Refining a nanobody against MiaA

The starting design is a 121-residue nanobody that sits against tRNA dimethylallyltransferase (MiaA) from Elusimicrobium minutum, mainly through its CDR3 loop and nearby framework. All structures and binding effects here are computed, not measured.

Target sequence: MTIIIAGPTAGGKTDLALNLAKLIGGEVVSVDSRQVYKYLTVGTAKPEGEYKNGVYNVDGVNYHLVDFLDLDKTYNTGSFTADASNTAYNINKKGKTAIFAGGTGMYMQSYFGGMDVLPKADQALRAQLADIADKEGKQSLHKMLSEADPESAALIPSGNLHRVMRALEIFKLTGKKASELRTNGFADISQNNFMVYIEWDKEELNKRIEIRTQGMFGGMLKETQDMLAKGYTRNSPGLRSLGYAEVIDFIEGKKTKPEALERIVILTRQYAKRQRTWFARYKNMYKADGSALNAEQILAEYAAWKK

Starting nanobody: QVQLVETGGGLVQPGGSLRLSCTASGFTFSRYWMNWVRQAPGKGLEWLSAINKGGSSTYYADSVKGRFTISRDNAKNTLYLQMNSLQPDDTAVYFCAKVRGYSGYDLFDYWGQGTQVTVSS

Modelled complex:
């Protein structure tokens, strides 16, 4: 028994998921690439909670796949698929409904669709790999590929930096070898799963993002300062979460506070747009009005959908 | 239906004080973070202050820190903003806003109608 709740960043997914979980005795599984990290609460909009019996609990509801990963660790679609599979199994074994709530469409597609999705280029990761090639040579990068994905390394010449870097990028972002990926057909996961999409008027959402970012900045600044004092850096995977690089630029004097805020607003609006575009590919979602969410109405739609 | 009603605005001289109230209904007030936001004439919205659901943590914009104090009374479903040392730049419509969900930094859900504060000699 599974319910999927999708929508733009900060669009009400958490509130709806928790209200549904209370009505049906369910548990929530977070689908968010940023909320996995410990310490980063404000900038990731992590729901306020506390651990009960080793499980993060939000207002009486067990909330999974949040607040567990150290900032120096990577997390990808392969990690998510493994963790989500185990988590959903354990929830369903208790006779409870797993409520998947989040905005990371690639994670949802990987788990529910079974189709491997090739990630878009990650410019920060490409810069790191290019730096290795510049300092240690192209052969060093090809050796890294040989260790990670020997079948790809056998097919890609060591001098073809672009293809070597792409294969390494895919492995680092997905946890899967490029040689093992299935890239046929995009599966519409809404055909076989009850899926709710939270809709917002674009102008209204953009206005609310601007105000939200103003309120977040002080808390993001404190979190970031605390993590830098602990020895984490801008290169720590967790501190690459949306907005934290801009806060670090402010701390280092590279940006003023207004400049950092403006940049975070722009990036957040762009992320919300990418989420909208991604989820528009699912044709059988129940679309809920973000300004008037009603958990009891959505539960009635779920009951009708199961028949 | 969610309602947020602000009161306590008015005309005050520079250096003066006002206390704003926001009465909430239609939702479980004690479960949500609450905020104050203002809009000066011809300006965009400015976030001022936030308070967590229990009232134990408060947050302020630099422009009001030290002069304004946010508080709440969950038994009365009321949010407050004590405003001291008011200056002409504080002239605005003041709104209380409910944050959606269980993160203090989720999207603002509902806004009041606002109350006018005018600081003028």
């Amino acid at each position: 028994m599974t319910i999927i709740i999708a929508g733009p960043t900060a669009g009400g997914k958490t509130d709806l998921a928790l209200n549904l979980a209370k009505l049906i005795g369910g548990e929530v599984v977070s689908v968010d690439s940023r909320q996995v990290y410990k310490y980063l609460t404000v900038g990731t909009a992590k729901p306020e909670g506390e651990y009960k019996n080793g499980v993060y609990n939000v207002d009486g509801v067990n909330y999974h796949l949040v607040d567990f990963l150290d900032l120096d660790k990577t997390y990808n679609t392969g990690s998510f698929t493994a963790d989500a599979s185990n988590t959903a199994y354990n929830i369903n074994k208790k006779g409870k409904t797993a409520i998947f709530a989040g905005g990371t469409g690639m994670y949802m597609q990987s788990y529910f669709g079974g189709m491997d999705v090739l990630p878009k280029a990650d410019q920060a990761l490409r810069a790191q790999l290019a730096d290795i090639a510049d300092k240690e040579g192209k052969q060093s990068l090809h050796k890294m590929l040989s260790e990670a994905d020997p079948e790809s390394a056998a097919l890609i010449p060591s001098g073809n930096l672009h293809r070597v870097m792409r294969a390494l990028e895919i492995f680092k972002l997905t946890g899967k070898k490029a040689s093992e990926l299935r890239t046929n057909g995009f599966a519409d996961i809404s055909q076989n799963n009850f899926m709710v999409y939270i809709e917002w008027d674009k102008e209204e959402l953009n206005k609310r993002i601007e105000i939200r970012t103003q309120g977040m900045f002080g808390g993001m600044l404190k979190e970031t300062q605390d993590m830098l004092a602990k020895g984490y850096t801008r290169n720590s995977p967790g501190l690459r979460s949306l907005g934290y690089a801009e806060v670090i630029d402010f701390i280092e004097g590279k940006k003023t506070k207004p400049e950092a805020l403006e940049r975070i607003v722009i990036l957040t609006r762009q992320y919300a747009k990418r989420q909208r575009t991604w989820f528009a590919r699912y044709k059988n979602m129940y679309k809920a009005d973000g300004s008037a969410l009603n958990a009891e109405q959505i539960l009635a739609e779920y009951a009708a959908w199961k028949k | 239906q969610v309602q947020l009603v602000e009161t306590g605005g008015g005309l005050v001289q520079p250096g003066g004080s006002l206390r704003l109230s926001c009465t909430a209904s239609g939702f479980t007030f004690s479960r949500y973070w609450m905020n104050w936001v203002r809009q000066a004439p011809g300006k965009g919205l400015e976030w001022l202050s936030a308070i967590n659901k229990g009232g134990s943590s408060t947050y302020y914009a630099d422009s009001v820190k030290g002069r304004f104090t946010i508080s709440r009374d969950n038994a009365k479903n009321t949010l407050y903003l004590q405003m001291n040392s008011l200056q002409p730049d504080d002239t605005a419509v003041y709104f209380c806003a409910k944050v959606r969900g269980y993160s203090g930094y989720d999207l603002f859900d509902y806004w009041g109608q606002g109350t006018q504060v005018t600081v003028s000699s």

Numbering is sequential along each chain, and residues belong to the nanobody unless marked as the target's. In CDR3, Tyr102 lies among target Asp15, Leu18, Val58 and Asp59, Tyr105 meets target Val42, Gly215 and Met216, and Leu107 and Phe108 reach target Trp200 and Ile211, respectively. Framework residues Val37, Leu45, Trp47 and Trp111 line the helical stretch from target Arg208 to Gly215. This design is the first reference, the running best on which each mutant is built and against which it is judged.

Mutant 1. Q: Phe108 rests on target Ile211 and makes a backbone hydrogen bond to target Arg208, which Asp109 only grazes. Could p.Phe108Gln + p.Asp109Tyr boost affinity? A: No, the pair is predicted to reduce binding. Gln108 keeps both contacts, and Tyr109 reaches target Trp200, Gly290 and Leu293. However, Trp33 leaves target Glu48 and Arg100 leaves target Trp200, losses that may outweigh the gains.

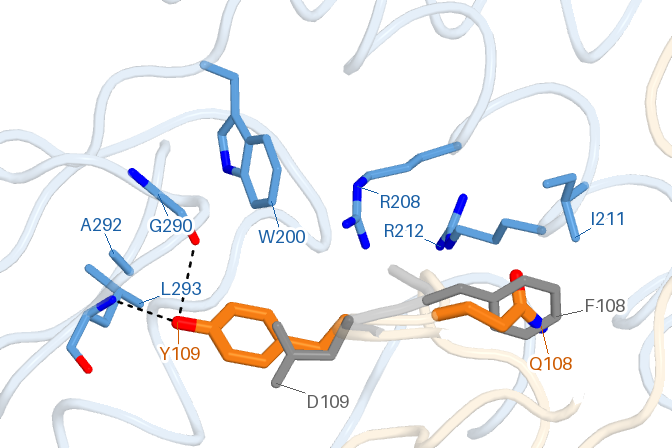
Changes p.Phe108Gln + p.Asp109Tyr, with old side chains in gray, new ones in orange, and target residues including Trp200, Arg208, Ile211 and Leu293 in blue. Here and below, any dashes link polar atoms that lie close in one sampled model; some don't hold up in repeat predictions, and the text doesn't count them.

Mutant 2. Q: Asn35 and Ala50 have no lasting target contact, and Gly101 just brushes target Asp15. Does p.Asn35His + p.Ala50Gly + p.Gly101Val reduce affinity? A: Probably, as modelled affinity seems to decrease. Val101 leans on target Thr14, but neighbouring Tyr102, while gaining a hydrogen bond to target Asn19, loses its packing with target Asp15 and its backbone bond with target Glu48. The branched valine may shift the loop.

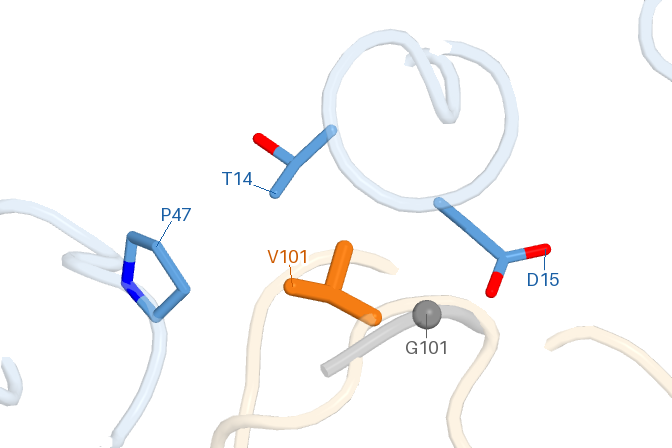
Change p.Gly101Val beside target Thr14, Asp15 and Pro47.

Mutant 3. Q: Starting from the same three residues, with only Gly101 skimming target Asp15, what is the expected outcome of p.Asn35His + p.Ala50Gly + p.Gly101Glu? A: Binding is predicted to improve, and this becomes the reference. His35 and Gly50 stay clear of the target, while Glu101 forms a backbone hydrogen bond to target Asp15, despite the like charge of target Asp59 nearby. Only position 101 differs from mutant 2, so glutamate appears to suit it better than valine. The share of the other two changes is unknown.

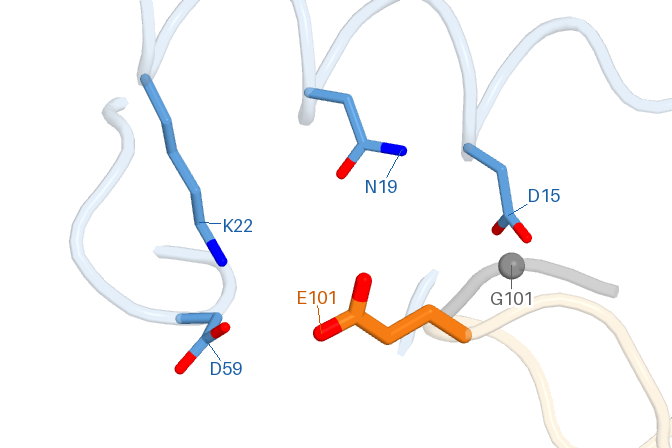
Change p.Gly101Glu with target Asp15, Asn19, Lys22 and Asp59.

Mutant 4. Q: Tyr102 nestles among target Asp15, Leu18, Val58 and Asp59 and hydrogen-bonds to target Asn19 and Lys22. Could p.Tyr102Trp strengthen binding? A: No, predicted binding falls sharply, and the nanobody has no reliable placement. Tryptophan is bulkier and lacks the hydroxyl, so it probably matches neither the shape of this site nor its polar partners.

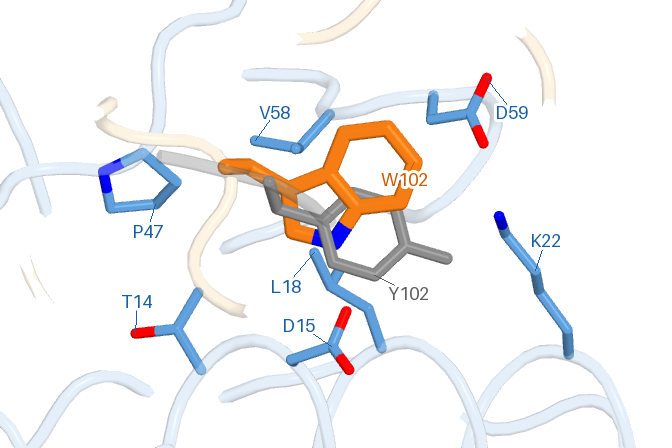
Change p.Tyr102Trp with target Asp15, Leu18, Lys22, Val58 and Asp59.

Mutant 5. Q: Arg100 touches target Gly12 and Asp15 and bonds to the backbone of target Gly290. Asp106 touches target Ala45 and bonds through its backbone to target Arg212. Does p.Arg100His + p.Asp106Trp reduce affinity? A: Yes, computed affinity drops greatly, leaving the pose too uncertain to read. Lost reach at 100 or added bulk at 106 could be responsible.

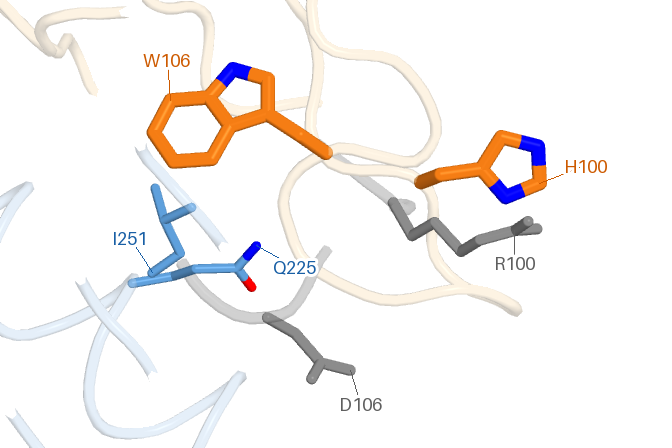
Changes p.Arg100His + p.Asp106Trp, with the reference overlaid on the mutant's pose, near target Gln225 and Ile251.

Mutant 6. Q: Tyr105 covers target Val42, Gly215 and Met216, while Phe108 contacts target Arg208, Ile211 and Arg212. What is the expected outcome of p.Tyr105Trp + p.Phe108Tyr? A: Predicted binding improves slightly, and both changes enter the reference. Trp105 covers the same patch and adds a backbone hydrogen bond to target Arg212, which Tyr108 no longer lies against. A broader ring may suit the largely nonpolar patch at 105, though neither change is tested alone.

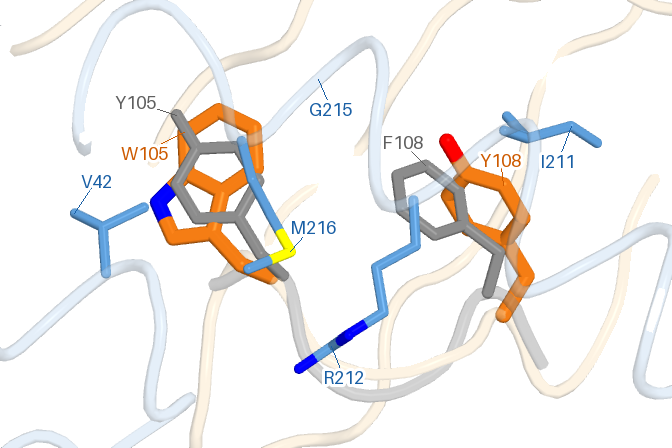
Changes p.Tyr105Trp + p.Phe108Tyr with target Val42, Ile211, Arg212, Gly215 and Met216.

Mutant 7. Q: Trp105 now spans target Val42, Gly215 and Met216. Could p.Trp105Val boost affinity? A: No, binding is predicted to be far weaker, and no trustworthy arrangement emerges. Both tyrosine and tryptophan fit here, which suggests that valine, although hydrophobic, is too short to bridge the patch.

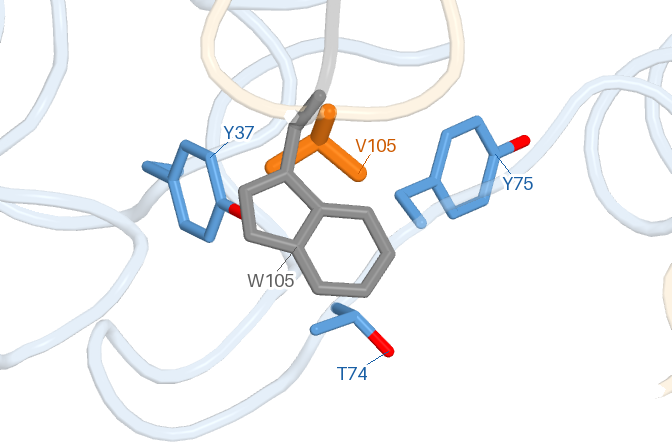
Change p.Trp105Val, with the reference overlaid on the mutant's pose, near target Tyr37, Thr74 and Tyr75.

Mutant 8. Q: Ser103 makes only glancing contact with target Ala45 and Lys46. Does p.Ser103Thr reduce affinity? A: Yes, modelled affinity decreases steeply, and the binding geometry becomes uncertain. Such faint contacts do not explain the loss. Perhaps threonine's extra methyl disturbs the loop between Tyr102 and Trp105.

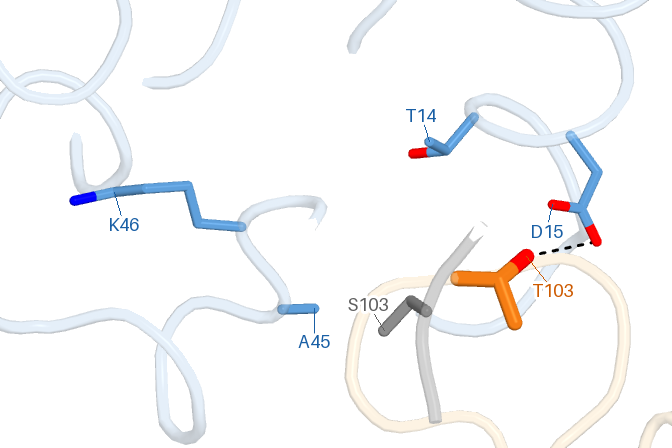
Change p.Ser103Thr with target Thr14, Asp15, Ala45 and Lys46.

Mutant 9. Q: Glu101 bonds through its backbone to target Asp15 and lies close to target Asp59. What is the expected outcome of p.Glu101Gln? A: Improved binding is predicted, and Gln101 joins the reference. The backbone bond survives. Glutamine has nearly the same shape without the negative charge, so relief of repulsion from target Asp59 is the likely reason.

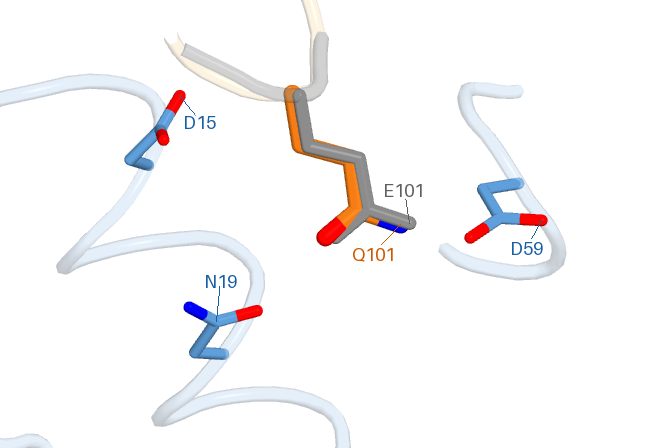
Change p.Glu101Gln beside target Asp15, Asn19 and Asp59.

Mutant 10. Q: Arg31 forms a salt bridge with target Asp59 but sits near the positive target Lys22. Lys53 pairs with target Glu48, and Tyr108 contacts target Arg208 and Ile211. Could p.Arg31Lys + p.Lys53Arg + p.Tyr108Phe boost affinity? A: Yes, the set is predicted to boost binding and becomes the reference. Lys31 disengages, Arg53 keeps the salt bridge, and the restored Phe108 regains target Arg212. Arg100 also gains a salt bridge with target Asp15, and Tyr102 settles against target Asn19 and Lys22. Better charge pairing and packing may both help, but no single change can be credited.

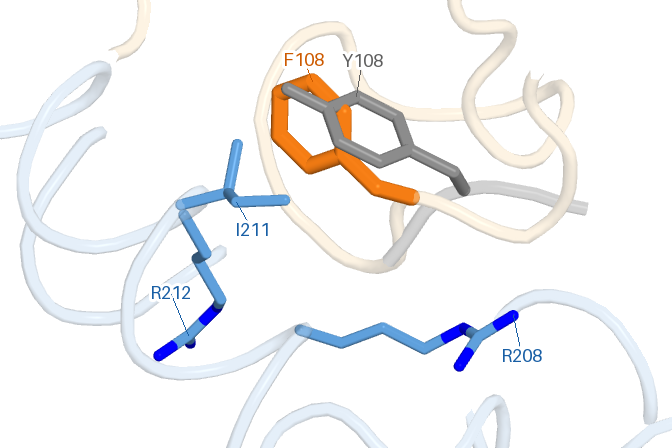
Change p.Tyr108Phe with target Arg208, Ile211 and Arg212.

Mutant 11. Q: Ser56 and Tyr59, in CDR2, have no persistent partner on the target. Does p.Ser56Glu + p.Tyr59Phe reduce affinity? A: No, predicted affinity seems steady, and the reference stays. Neither new residue engages the target, which probably explains the indifference.

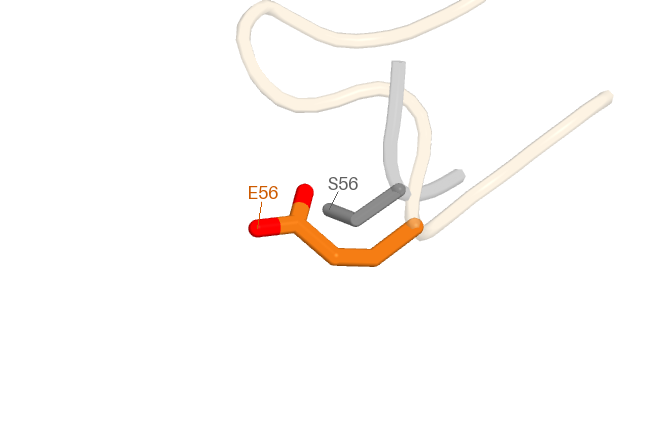
Change p.Ser56Glu, with no target residue close enough to draw.

Mutant 12. Q: Arg53 and Arg100 form salt bridges with target Glu48 and Asp15, respectively, and Phe108 lies against target Ile211 and Arg212. What is the expected outcome of p.Arg53His + p.Arg100Asn + p.Phe108Met? A: Computed binding is about unchanged, so the set is not kept. His53 scarcely reaches target Glu48, but Asn100 hydrogen-bonds to target Asp15, Met108 holds target Ile211, and Asp106 picks up target Ala10. These contacts may offset the lost salt bridges.

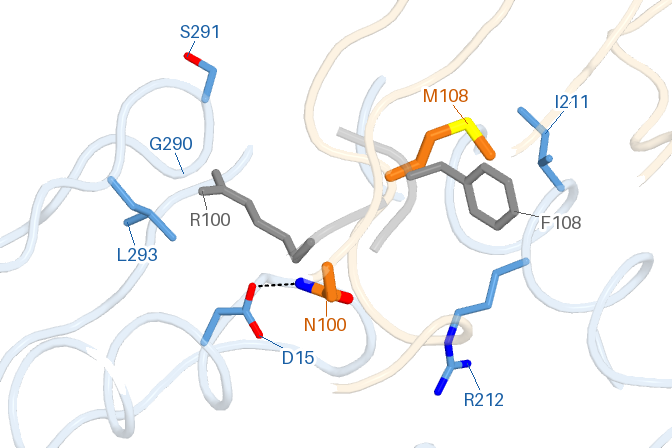
Changes p.Arg100Asn + p.Phe108Met with target Asp15, Ile211, Arg212 and Gly290.

Mutant 13. Q: Tyr59 makes no stable contact with the target. Could p.Tyr59Phe alone boost affinity? A: No, predicted binding stays level, and the reference stands. Phe59 is equally uninvolved, so the hydroxyl appears to matter little.

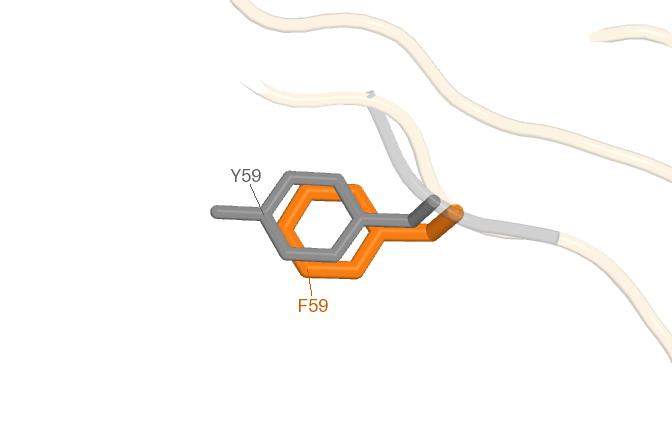
Change p.Tyr59Phe, with no target residue within drawing range.

Mutant 14. Q: With Ser56 and Tyr59 still outside the interface, does p.Ser56Asp + p.Tyr59Phe reduce affinity? A: No, modelled affinity holds roughly constant, and the reference is retained. As in mutant 11, Asp62 gains packing against target Lys257, but the acid at 56 finds no target partner and so probably has little to offer.

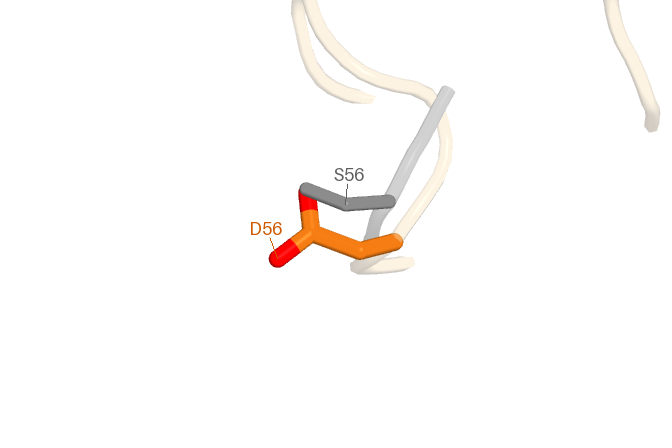
Change p.Ser56Asp, with no target residue near enough to show.

Mutant 15. Q: Trp33 lies against and hydrogen-bonds to target Glu48, while Leu107 rests on target Trp200. What is the expected outcome of p.Trp33Glu + p.Leu107Gln? A: Predicted binding is greatly diminished, with no dependable pose. Glu33 could repel target Glu48, and polar Gln107 may be a poor substitute for leucine against an aromatic ring. The two effects cannot be separated.

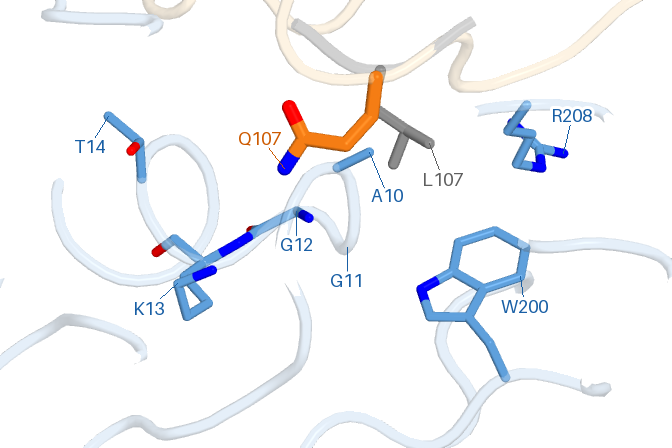
Change p.Leu107Gln with target Ala10, Gly12, Trp200 and Arg208.

The best design overall is mutant 10, which has a confidently modelled interface and is predicted to bind far better than the start. It carries p.Arg31Lys + p.Asn35His + p.Ala50Gly + p.Lys53Arg + p.Gly101Gln + p.Tyr105Trp.

Final nanobody: QVQLVETGGGLVQPGGSLRLSCTASGFTFSKYWMHWVRQAPGKGLEWLSGINRGGSSTYYADSVKGRFTISRDNAKNTLYLQMNSLQPDDTAVYFCAKVRQYSGWDLFDYWGQGTQVTVSS

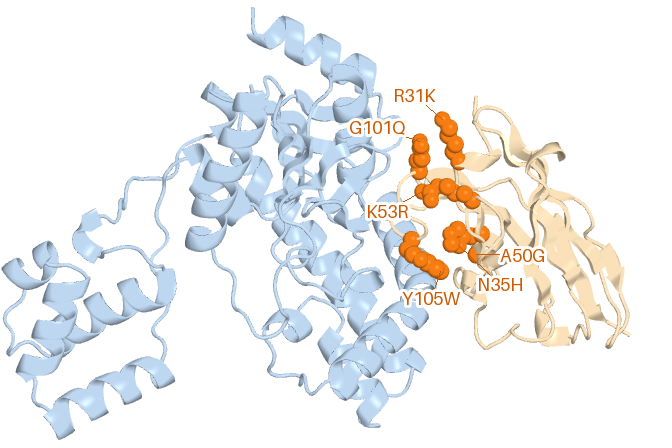
The whole final complex, with the target in pale blue, the nanobody in pale orange, and side chains that differ from the start as orange spheres.

For this target, the predictions favor a CDR3 with two aromatic anchors: tyrosine at 102, packing and hydrogen-bonding around target Leu18, Asn19 and Lys22, and a large ring at 105 over target Gly215 and Met216. They prefer neutral, polar glutamine at 101, near the acidic target Asp15 and Asp59, and serine over threonine at 103. The favored design also places nonpolar side chains at 107 and 108 against target Trp200 and Ile211, with framework Leu45, Trp47 and Trp111 along the target helix. Trp33 and Arg53 meet target Glu48, Arg100 meets target Asp15, and Asp62 meets target Lys257, although both arginines appear replaceable in one combination.

The predictions argue against tryptophan at 102, and against valine at 105 and probably at 101. They also disfavor three pairs tested only jointly: His100 with Trp106, Gln108 with Tyr109, and Glu33 with Gln107. The changes tried at 56 and 59, away from the interface, bring no predicted gain.